# Side-chain swaps in a nanobody against a RusA family nuclease

Target, a RusA family crossover junction endodeoxyribonuclease from Cereibacter sphaeroides: MERPMQTISFTIPGKPFAWRRARSHGKIRFKDKATEAHEATLQAIALQHFPVPLEGPVKLTVRAVFKIPVSWSKKKAAALFGRPHTQKPDLSNLIKHVEDGLNRIAWVDDGQIAKYGESEKVWGDKDEMIVWVEPQS

Starting nanobody: QVQLVESGGGLVQAGGSLRLSCAASGSISSIYHMGWYRQAPGKQRELVATIISRGIIAYADSVKGRFTISRDNAKNTVYLQMNSLKPEDTAVYYCRHVDLLSGSVENYWGQGTQVTVSS

Structure prediction before any mutation:
Amino acid sequence: MERPMQTISFTIPGKPFAWRRARSHGKIRFKDKATEAHEATLQAIALQHFPVPLEGPVKLTVRAVFKIPVSWSKKKAAALFGRPHTQKPDLSNLIKHVEDGLNRIAWVDDGQIAKYGESEKVWGDKDEMIVWVEPQS
Amino acid sequence: QVQLVESGGGLVQAGGSLRLSCAASGSISSIYHMGWYRQAPGKQRELVATIISRGIIAYADSVKGRFTISRDNAKNTVYLQMNSLKPEDTAVYYCRHVDLLSGSVENYWGQGTQVTVSS
């Protein structure tokens, strides 16, 4: 009985970054410097876990954690810990940043993403994004 | 359809340096990933360093700061500069090239080159 590949997970430290529309100049599309920098970080971390792209369908799950501001009261912070973050950026754009950045790293093409897992945007004690990629049979 | 030619392995004292190279030839179209893996006796093959065509690099934690991967895209050649070598770096080092042009993953492996670090 062949064992399916296990779920691969990794953490991107720092404030969760959201996809931004690429700008165009004539026929050329280009990304702003912040987008390029965040993609490079994402890709360097992911490359350690995906030395070769996956070929088959995958399930993608993303958890974005936004640090509760230190200026807020301890009571407010305790009430928010683990609770939904309902401010910008949108969860969909956080997921899209991961999708675009992992092309040719975790998978050959993001068309291979056949399923999303339970993804969320929450308040927490530090800024981070956690990514899970699960091969689907 | 792609042949990989490795060179640069050998015997070296701890603290020494070696430079590995791996040239790809044959039906080369678009090689996206180039990298080095190693396998010590009784252990599984592990990633040492990899570099993608846009220059993003990943290193194993055990080699960071001591090893440097680089590539020459015009020659489809990948290099591994290994400095401050330790006895635990002793292994067979394998070159790997990955081509994605076909829409699927095409893996090419070198035959391996022995690196032996004496204490």
């Amino acid at each position: 009985m062949e064992r399916p590949m296990q779920t691969i997970s990794f953490t991107i430290p720092g404030k969760p970054f959201a996809w931004r529309r690429a700008r165009s100049h004539g026929k050329i599309r280009f990304k702003d410097k912040a987008t390029e920098a965040h993609e490079a970080t994402l890709q360097a971390i992911a490359l350690q876990h995906f030395p070769v792209p996956l070929e088959g369908p995958v399930k993608l799950t993303v958890r974005a954690v936004f640090k509760i501001p230190v200026s807020w009261s301890k009571k407010k912070a305790a009430a928010l810990f683990g609770r939904p973050h309902t401010q910008k950026p949108d969860l969909s754009n956080l997921i899209k940043h991961v999708e675009d950045g992992l092309n040719r790293i975790a998978w050959v093409d993001d068309g291979q993403i056949a399923k999303y897992g339970e993804s969320e945007k929450v308040w927490g004690d530090k800024d981070e994004m956690i990514v899970w990629v699960e091969p689907q049979s | 359809q792609v042949q990989l030619v490795e060179s640069g392995g050998g015997l070296v004292q701890a603290g020494g340096s070696l430079r590995l190279s791996c040239a790809a030839s044959g039906s080369i179209s678009s090689i996206y990933h180039m990298g080095w893996y190693r396998q010590a006796p009784g252990k599984q093959r592990e990633l040492v360093a990899t570099i993608i065509s846009r220059g993003i690099i990943a290193y194993a934690d055990s080699v960071k700061g001591r090893f440097t991967i680089s590539r020459d895209n015009a020659k489809n050649t990948v290099y591994l500069q290994m400095n401050s070598l330790k006895p635990e770096d002793t292994a067979v080092y394998y070159c790997r090239h990955v081509d994605l042009l076909s829409g699927s993953v095409e893996n090419y492996w070198g035959q391996g080159t022995q690196v032996t670090v004496s204490s």

The site combined a helical face of the target (A40, Q43, A44, L47 and Q48) with two loop segments, one bearing F50, P51, V52, P53 and E55, the other R104, I105 and V108. The nanobody laid CDR2 along the helix, while CDR1 and CDR3 met the loops. Residues are numbered sequentially along each chain, without an antibody numbering scheme.

Nothing was tested at the bench: all structures and effects on binding are model predictions. Each mutant was built on, and compared with, the best design up to that point, called the template. Swaps always refer to the nanobody.

## The edges and the loop backbone

The first mutant, R54K with L100F, ranked worse than the starting design. K54 kept the salt bridge to target E39 and added a hydrogen bond to target Q43, while F100, like the leucine, lay against target P53 and R104. Contacts shifted elsewhere, and nanobody H33 lost its hydrogen bond to the backbone of target P51. That loss may have mattered, but it could not be assigned to either swap.

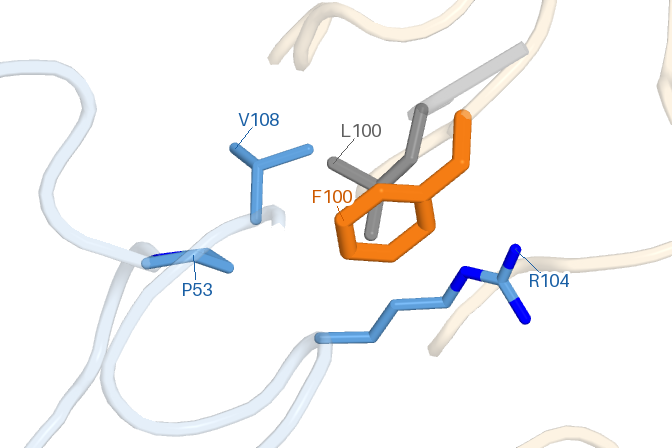
L100F beside target P53, R104 and V108, with the old side chain in gray, the new one in orange and target residues in blue. These views use one predicted model apiece and draw its polar contacts as dashes; the text follows the consensus of the predictions, so the two can differ.

H33M, in CDR1, was predicted to be severely damaging. The histidine had rested on target P53 and hydrogen-bonded to the backbone of target P51 and R104. With methionine, which has no side-chain hydrogen-bond donor, the model could not place the nanobody reliably.

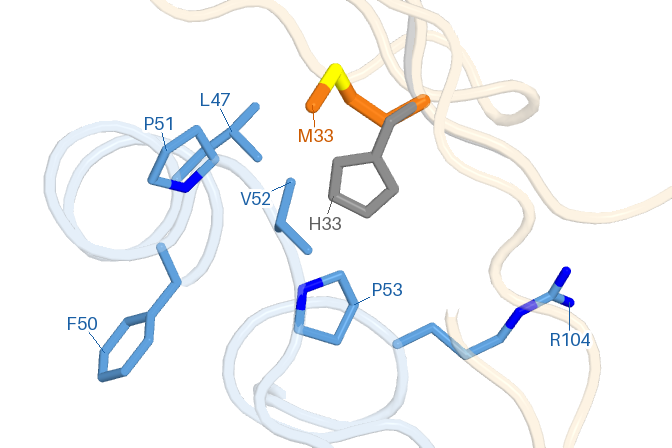
H33M laid onto the earlier design's pose, near target L47, F50 to P53 and R104.

H33R ranked better and became the template. Arginine retained the backbone bonds to target P51 and R104, added others to target F50 and I105, and lay against target L47. Its long chain ends in a guanidinium group that donates hydrogen bonds in several directions, which probably let it tie the two loops together through their carbonyls. Nanobody V98 also gained contact with target V52, although nanobody A58 lost target Q48.

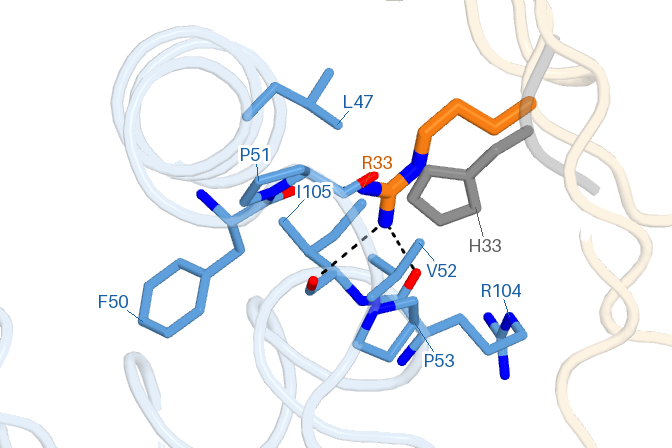
H33R among target L47, F50 to P53, R104 and I105.

## CDR2 and the helical face

The pair T50S and N107Y ranked far worse. Serine lacks threonine's methyl group, and the close contact of position 50 with target L47 dwindled to a graze. In CDR3, Y107 settled against target V52, which the asparagine had scarcely reached. Either thinner cover over the leucine or the added bulk could have been responsible.

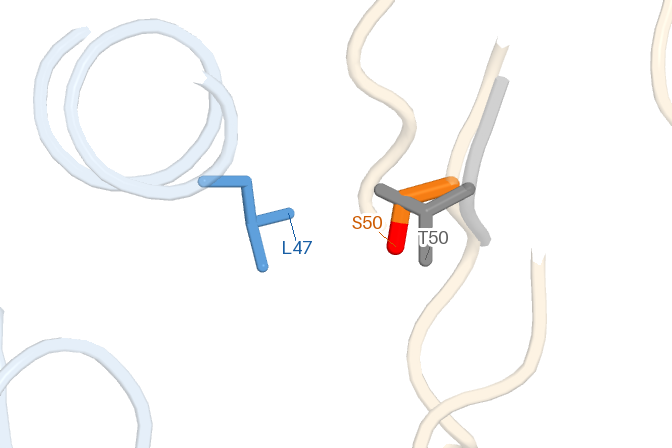
T50S next to target L47.

Combining I52S with A58M was predicted to be highly damaging. Both positions had contacted target L47. S52 still did, but M58 reached target Q48, H49 and P51 instead, and the nanobody shifted. Its T50 came away from target L47, and its I56 from target A40 and Q43. Shrinking one side chain while enlarging another seemed to have unseated CDR2.

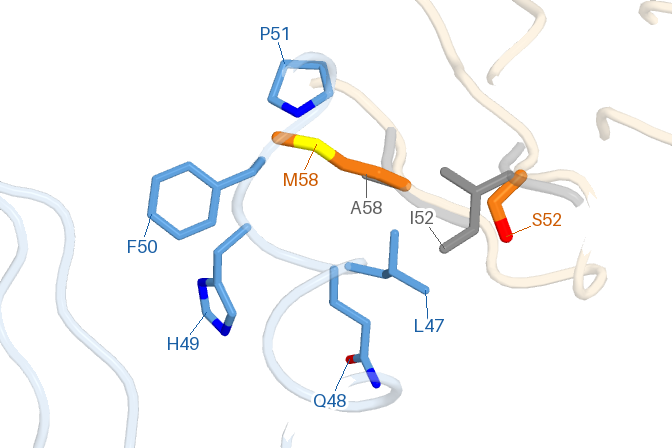
A58M and I52S near target L47 to P51, with the old nanobody laid onto the new pose.

On its own, I57T ranked worse. Both side chains only brushed target A44, and the one contact lost was in another loop, between nanobody I31 and target R104. The local contacts did not explain the result.

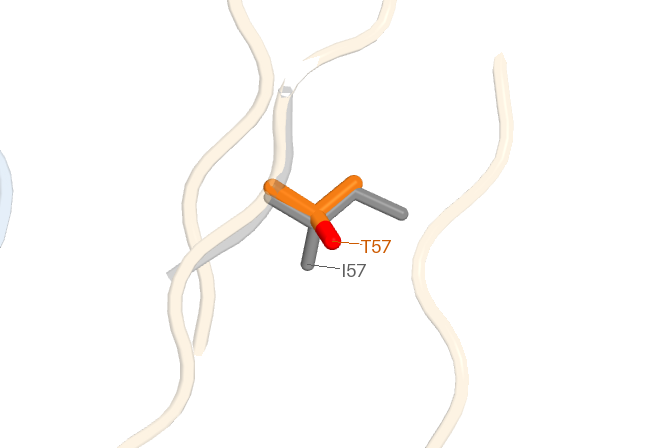
I57T, with no target residue close enough to be drawn.

## Between the helix and the loops

R33F was predicted to be severely damaging. A phenyl ring can cover nonpolar surface but cannot replace arginine's hydrogen bonds to the target backbone, and no dependable binding orientation emerged.

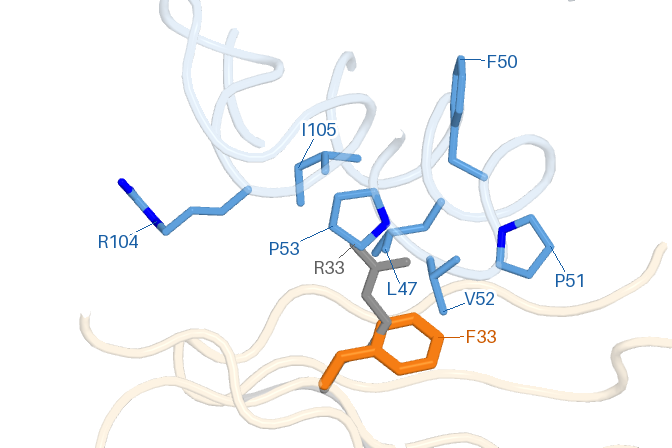
R33F laid onto the earlier design's pose, near target L47, F50 to P53, R104 and I105.

R33Q also ranked far below the template. Glutamine can donate hydrogen bonds, yet it made none of arginine's and only skimmed target L47 and P51. Nanobody Y32 and R96 picked up contacts, while nanobody I31, Y59 and V98 lost theirs. Polarity alone was apparently insufficient: the donors also had to be placed correctly.

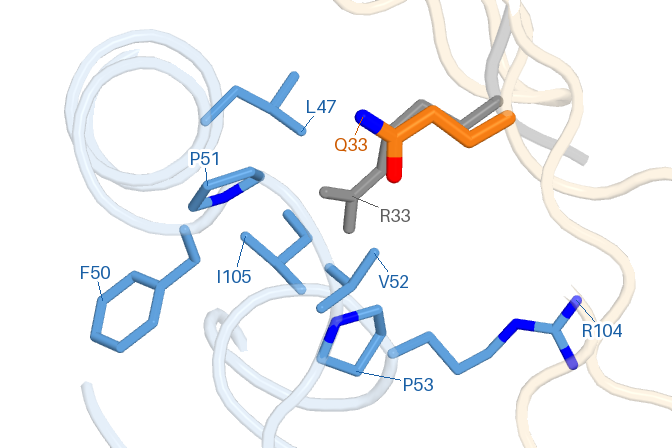
R33Q with target L47, F50 to P53, R104 and I105.

T50M was predicted to be damaging. Threonine had fitted against target L47, whereas the longer methionine made only glancing contact with target L47 and P51. Since serine had also loosened this contact, threonine's compact, branched shape seemed to suit the space better than either.

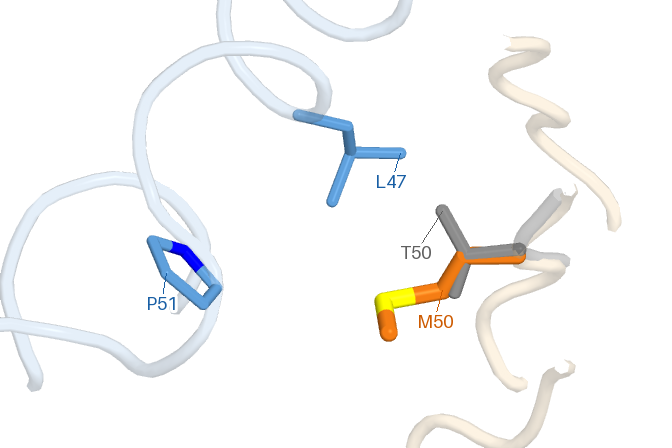
T50M beside target L47 and P51.

The mutant carrying R33Y and Y59T ranked far worse. The nanobody adopted a different pose, with Y33 against target A44 and L47 and the arginine's bonds to the loops gone. T59 made no lasting contact, whereas the backbone of Y59 had hydrogen-bonded to target Q48. The change at 33 was the likelier cause, given the single swaps there, but it was not isolated.

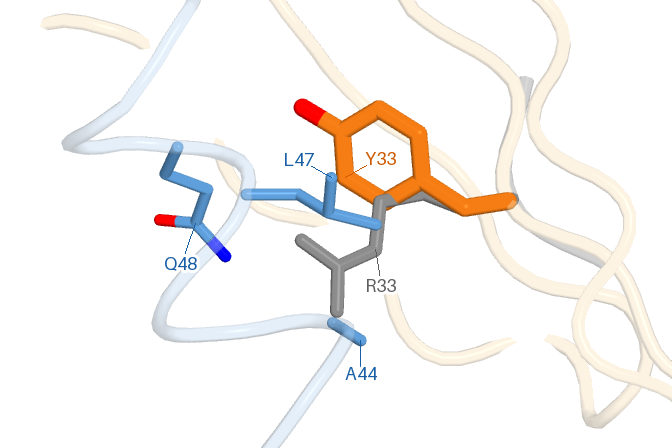
R33Y near target A44, L47 and Q48, with the old nanobody laid onto the new pose.

R33K together with G103K was predicted to be highly damaging. The complex could not be modelled with confidence. Lysine kept the positive charge at 33 but lacked arginine's broad, flat array of donors, so charge alone may not have been enough. The second swap complicated that reading, since it put a long side chain where glycine had just grazed target V108.

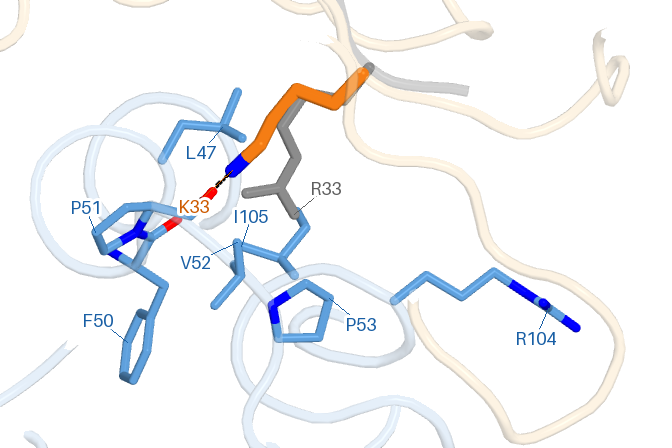
R33K with target L47, F50 to P53, R104 and I105.

## The rim of the site and CDR3

I31P with R54G ranked far worse. Nanobody I31 had leaned on target R104, and nanobody R54 had formed the salt bridge to target E39; neither replacement held a steady contact. The backbone bond from nanobody Y59 to target Q48 also disappeared. Proline restricts a backbone and glycine loosens it, so altered loop shapes may have contributed.

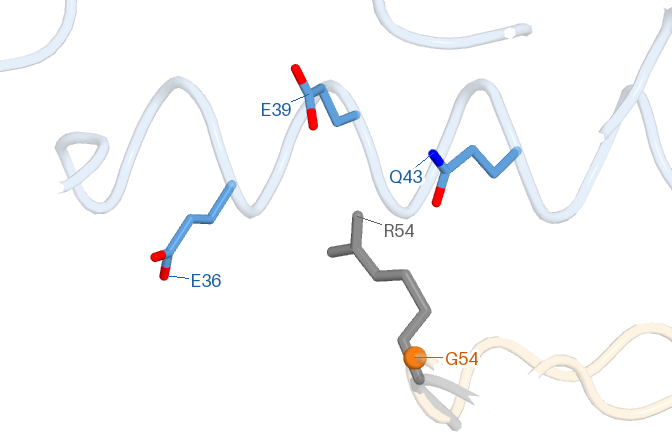
R54G near target E36, E39 and Q43.

The single swap V98F was predicted to be strongly damaging. The ring extended valine's contact with target V52 to P53, and nanobody Y37 gained a hydrogen bond to the backbone of target P51. However, nanobody R33 lost its bond to the backbone of target R104. The extra bulk plausibly disturbed the arginine, at a cost that more nonpolar contact did not repay.

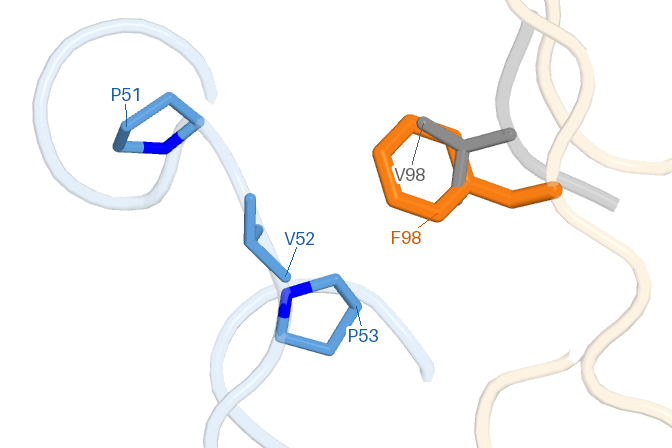
V98F against target P51, V52 and P53.

Pairing I31P with L100W gave a mutant that ranked worse. This time P31 kept contact with target R104, and W100 added target V108 to the leucine's partners, target P53 and R104. The contacts offered no clear reason for the decline, though neither mutant with an aromatic residue at 100 had improved on its template.

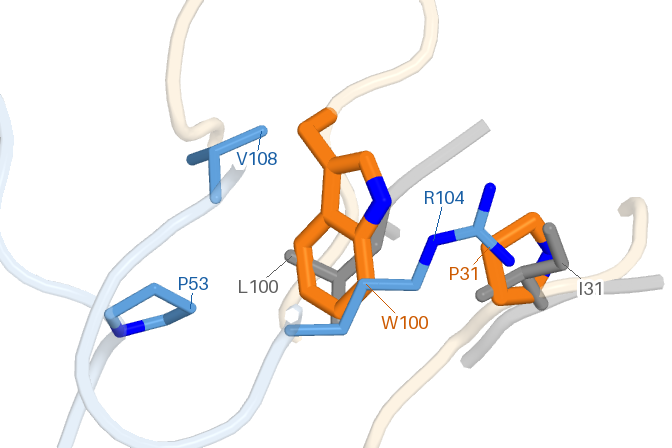
L100W and I31P with target P53, R104 and V108.

G103K with V105W was predicted to be damaging. K103 remained on the fringe of target V108. W105 covered target V52, P53 and E55, as valine had, and hydrogen-bonded to E55. Nanobody R96 and L100 gained hydrogen bonds, but L100 lost its packing against target R104, and nanobody Y59 its bond to target Q48. Because a pose survived with G103K here, R33K became the stronger suspect in the earlier pair.

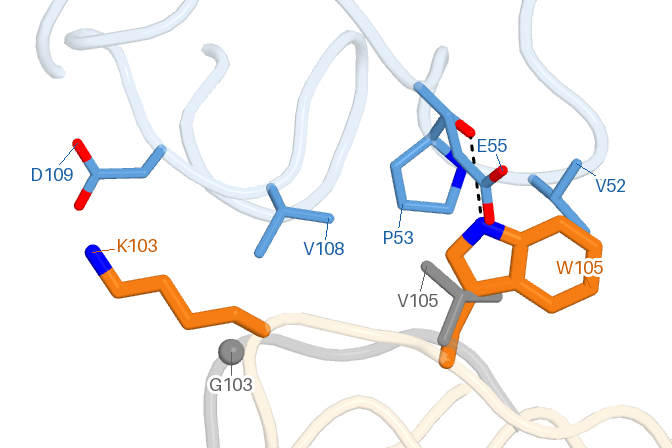
V105W and G103K near target V52, P53, E55, V108 and D109.

## Along the helix

The swaps I56P and Y59F ranked far worse together. Isoleucine had spanned target A40, Q43, A44 and L47, while proline reached only Q43. F59 barely met target Q48, and the backbone hydrogen bond was gone. Losing so much cover over the helix was a plausible cause, although the two effects were not separated.

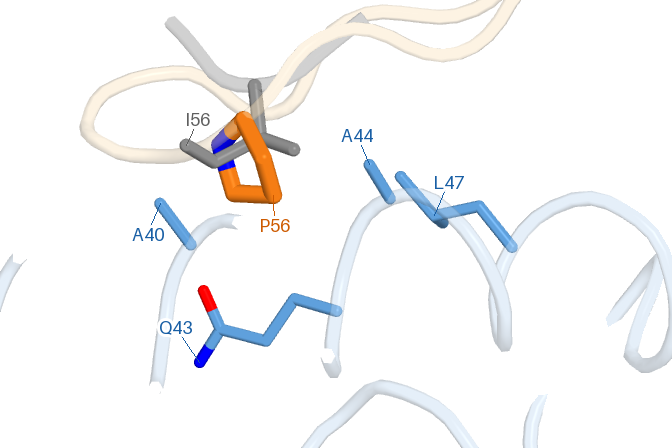
I56P facing target A40, Q43, A44 and L47.

R54S with N107S was predicted to be advantageous, and this mutant became the template. Neither serine made a steady contact, so the salt bridge to target E39 and the faint touch of position 107 on target V52 were both given up. Framework residue Y37 of the nanobody gained packing against target P51. Smaller residues at the margins may have let the nanobody settle more closely, but neither swap could be credited alone. The salt bridge was evidently dispensable, so its loss was unlikely to be the whole explanation for the mutant containing R54G.

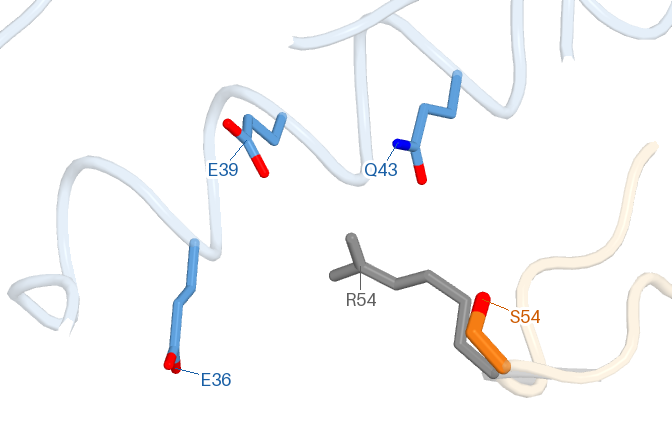
R54S near target E36, E39 and Q43.

Against this template, I52T with I57T ranked worse. T52 still contacted target L47, and T57 only brushed target A44 and L47. Nanobody A58 gained target Q48, but nanobody Y37 lost its packing on target P51, and nanobody Y59 its bond to target Q48. Threonine keeps isoleucine's branching but is smaller and more polar, perhaps a poorer match for this face. I57T had already ranked worse alone, so the effect of I52T remained uncertain.

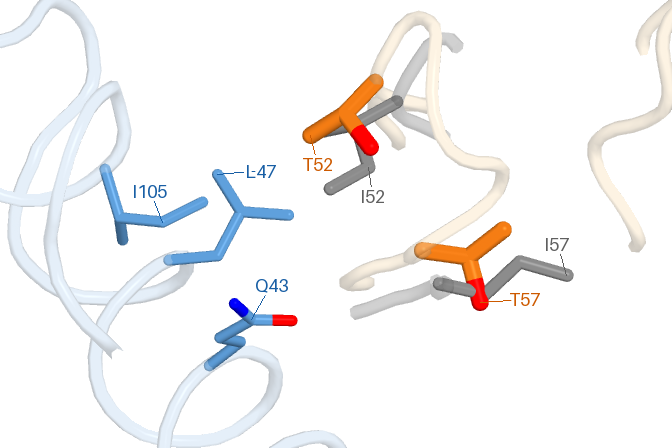
I52T and I57T with target Q43, L47 and I105.

## What this target wants from a binder

The best design carried H33R, R54S and N107S. It ranked far better than the starting nanobody, and its interface was predicted with confidence.

Final nanobody: QVQLVESGGGLVQAGGSLRLSCAASGSISSIYRMGWYRQAPGKQRELVATIISSGIIAYADSVKGRFTISRDNAKNTVYLQMNSLKPEDTAVYYCRHVDLLSGSVESYWGQGTQVTVSS

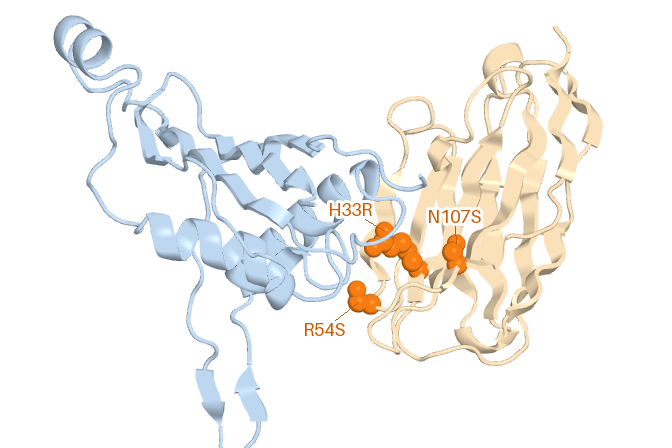
The whole final complex, with the target in pale blue, the nanobody in pale orange and the side chains that differ from the start as orange spheres.

Above all, the predictions favored arginine at nanobody position 33, hydrogen-bonded to the backbone of target F50, P51, R104 and I105. Histidine supported a pose but ranked lower, and every mutant with another residue there ranked far worse than its template.

On the helix, they favored compact, largely nonpolar side chains. Nanobody T50, I52 and A58 surrounded target L47, nanobody I56 spanned the face from target A40 to L47, and the backbone of nanobody Y59 bonded to target Q48. Isoleucine was preferred to threonine at 57, despite little direct contact.

On the loops, the favored pattern was mainly aliphatic: nanobody V98 and V105 on target V52, nanobody L100 on target P53 and R104, and nanobody I31 on target R104. Nanobody V105 also made a backbone bond to target E55, and nanobody Y37 met target P51. The serines at 54 and 107 were favored as a pair, with no need for a salt bridge to target E39.

The predictions disfavored an aromatic ring at 98 and methionine at 50. With less certainty, because the swaps came in pairs, they also argued against aromatics at 100, 105 and 107, proline at 31 or 56, and resizing the other residues around target L47. Added contact was no guarantee of a better rank, especially when it came at the expense of the hydrogen bonds from position 33.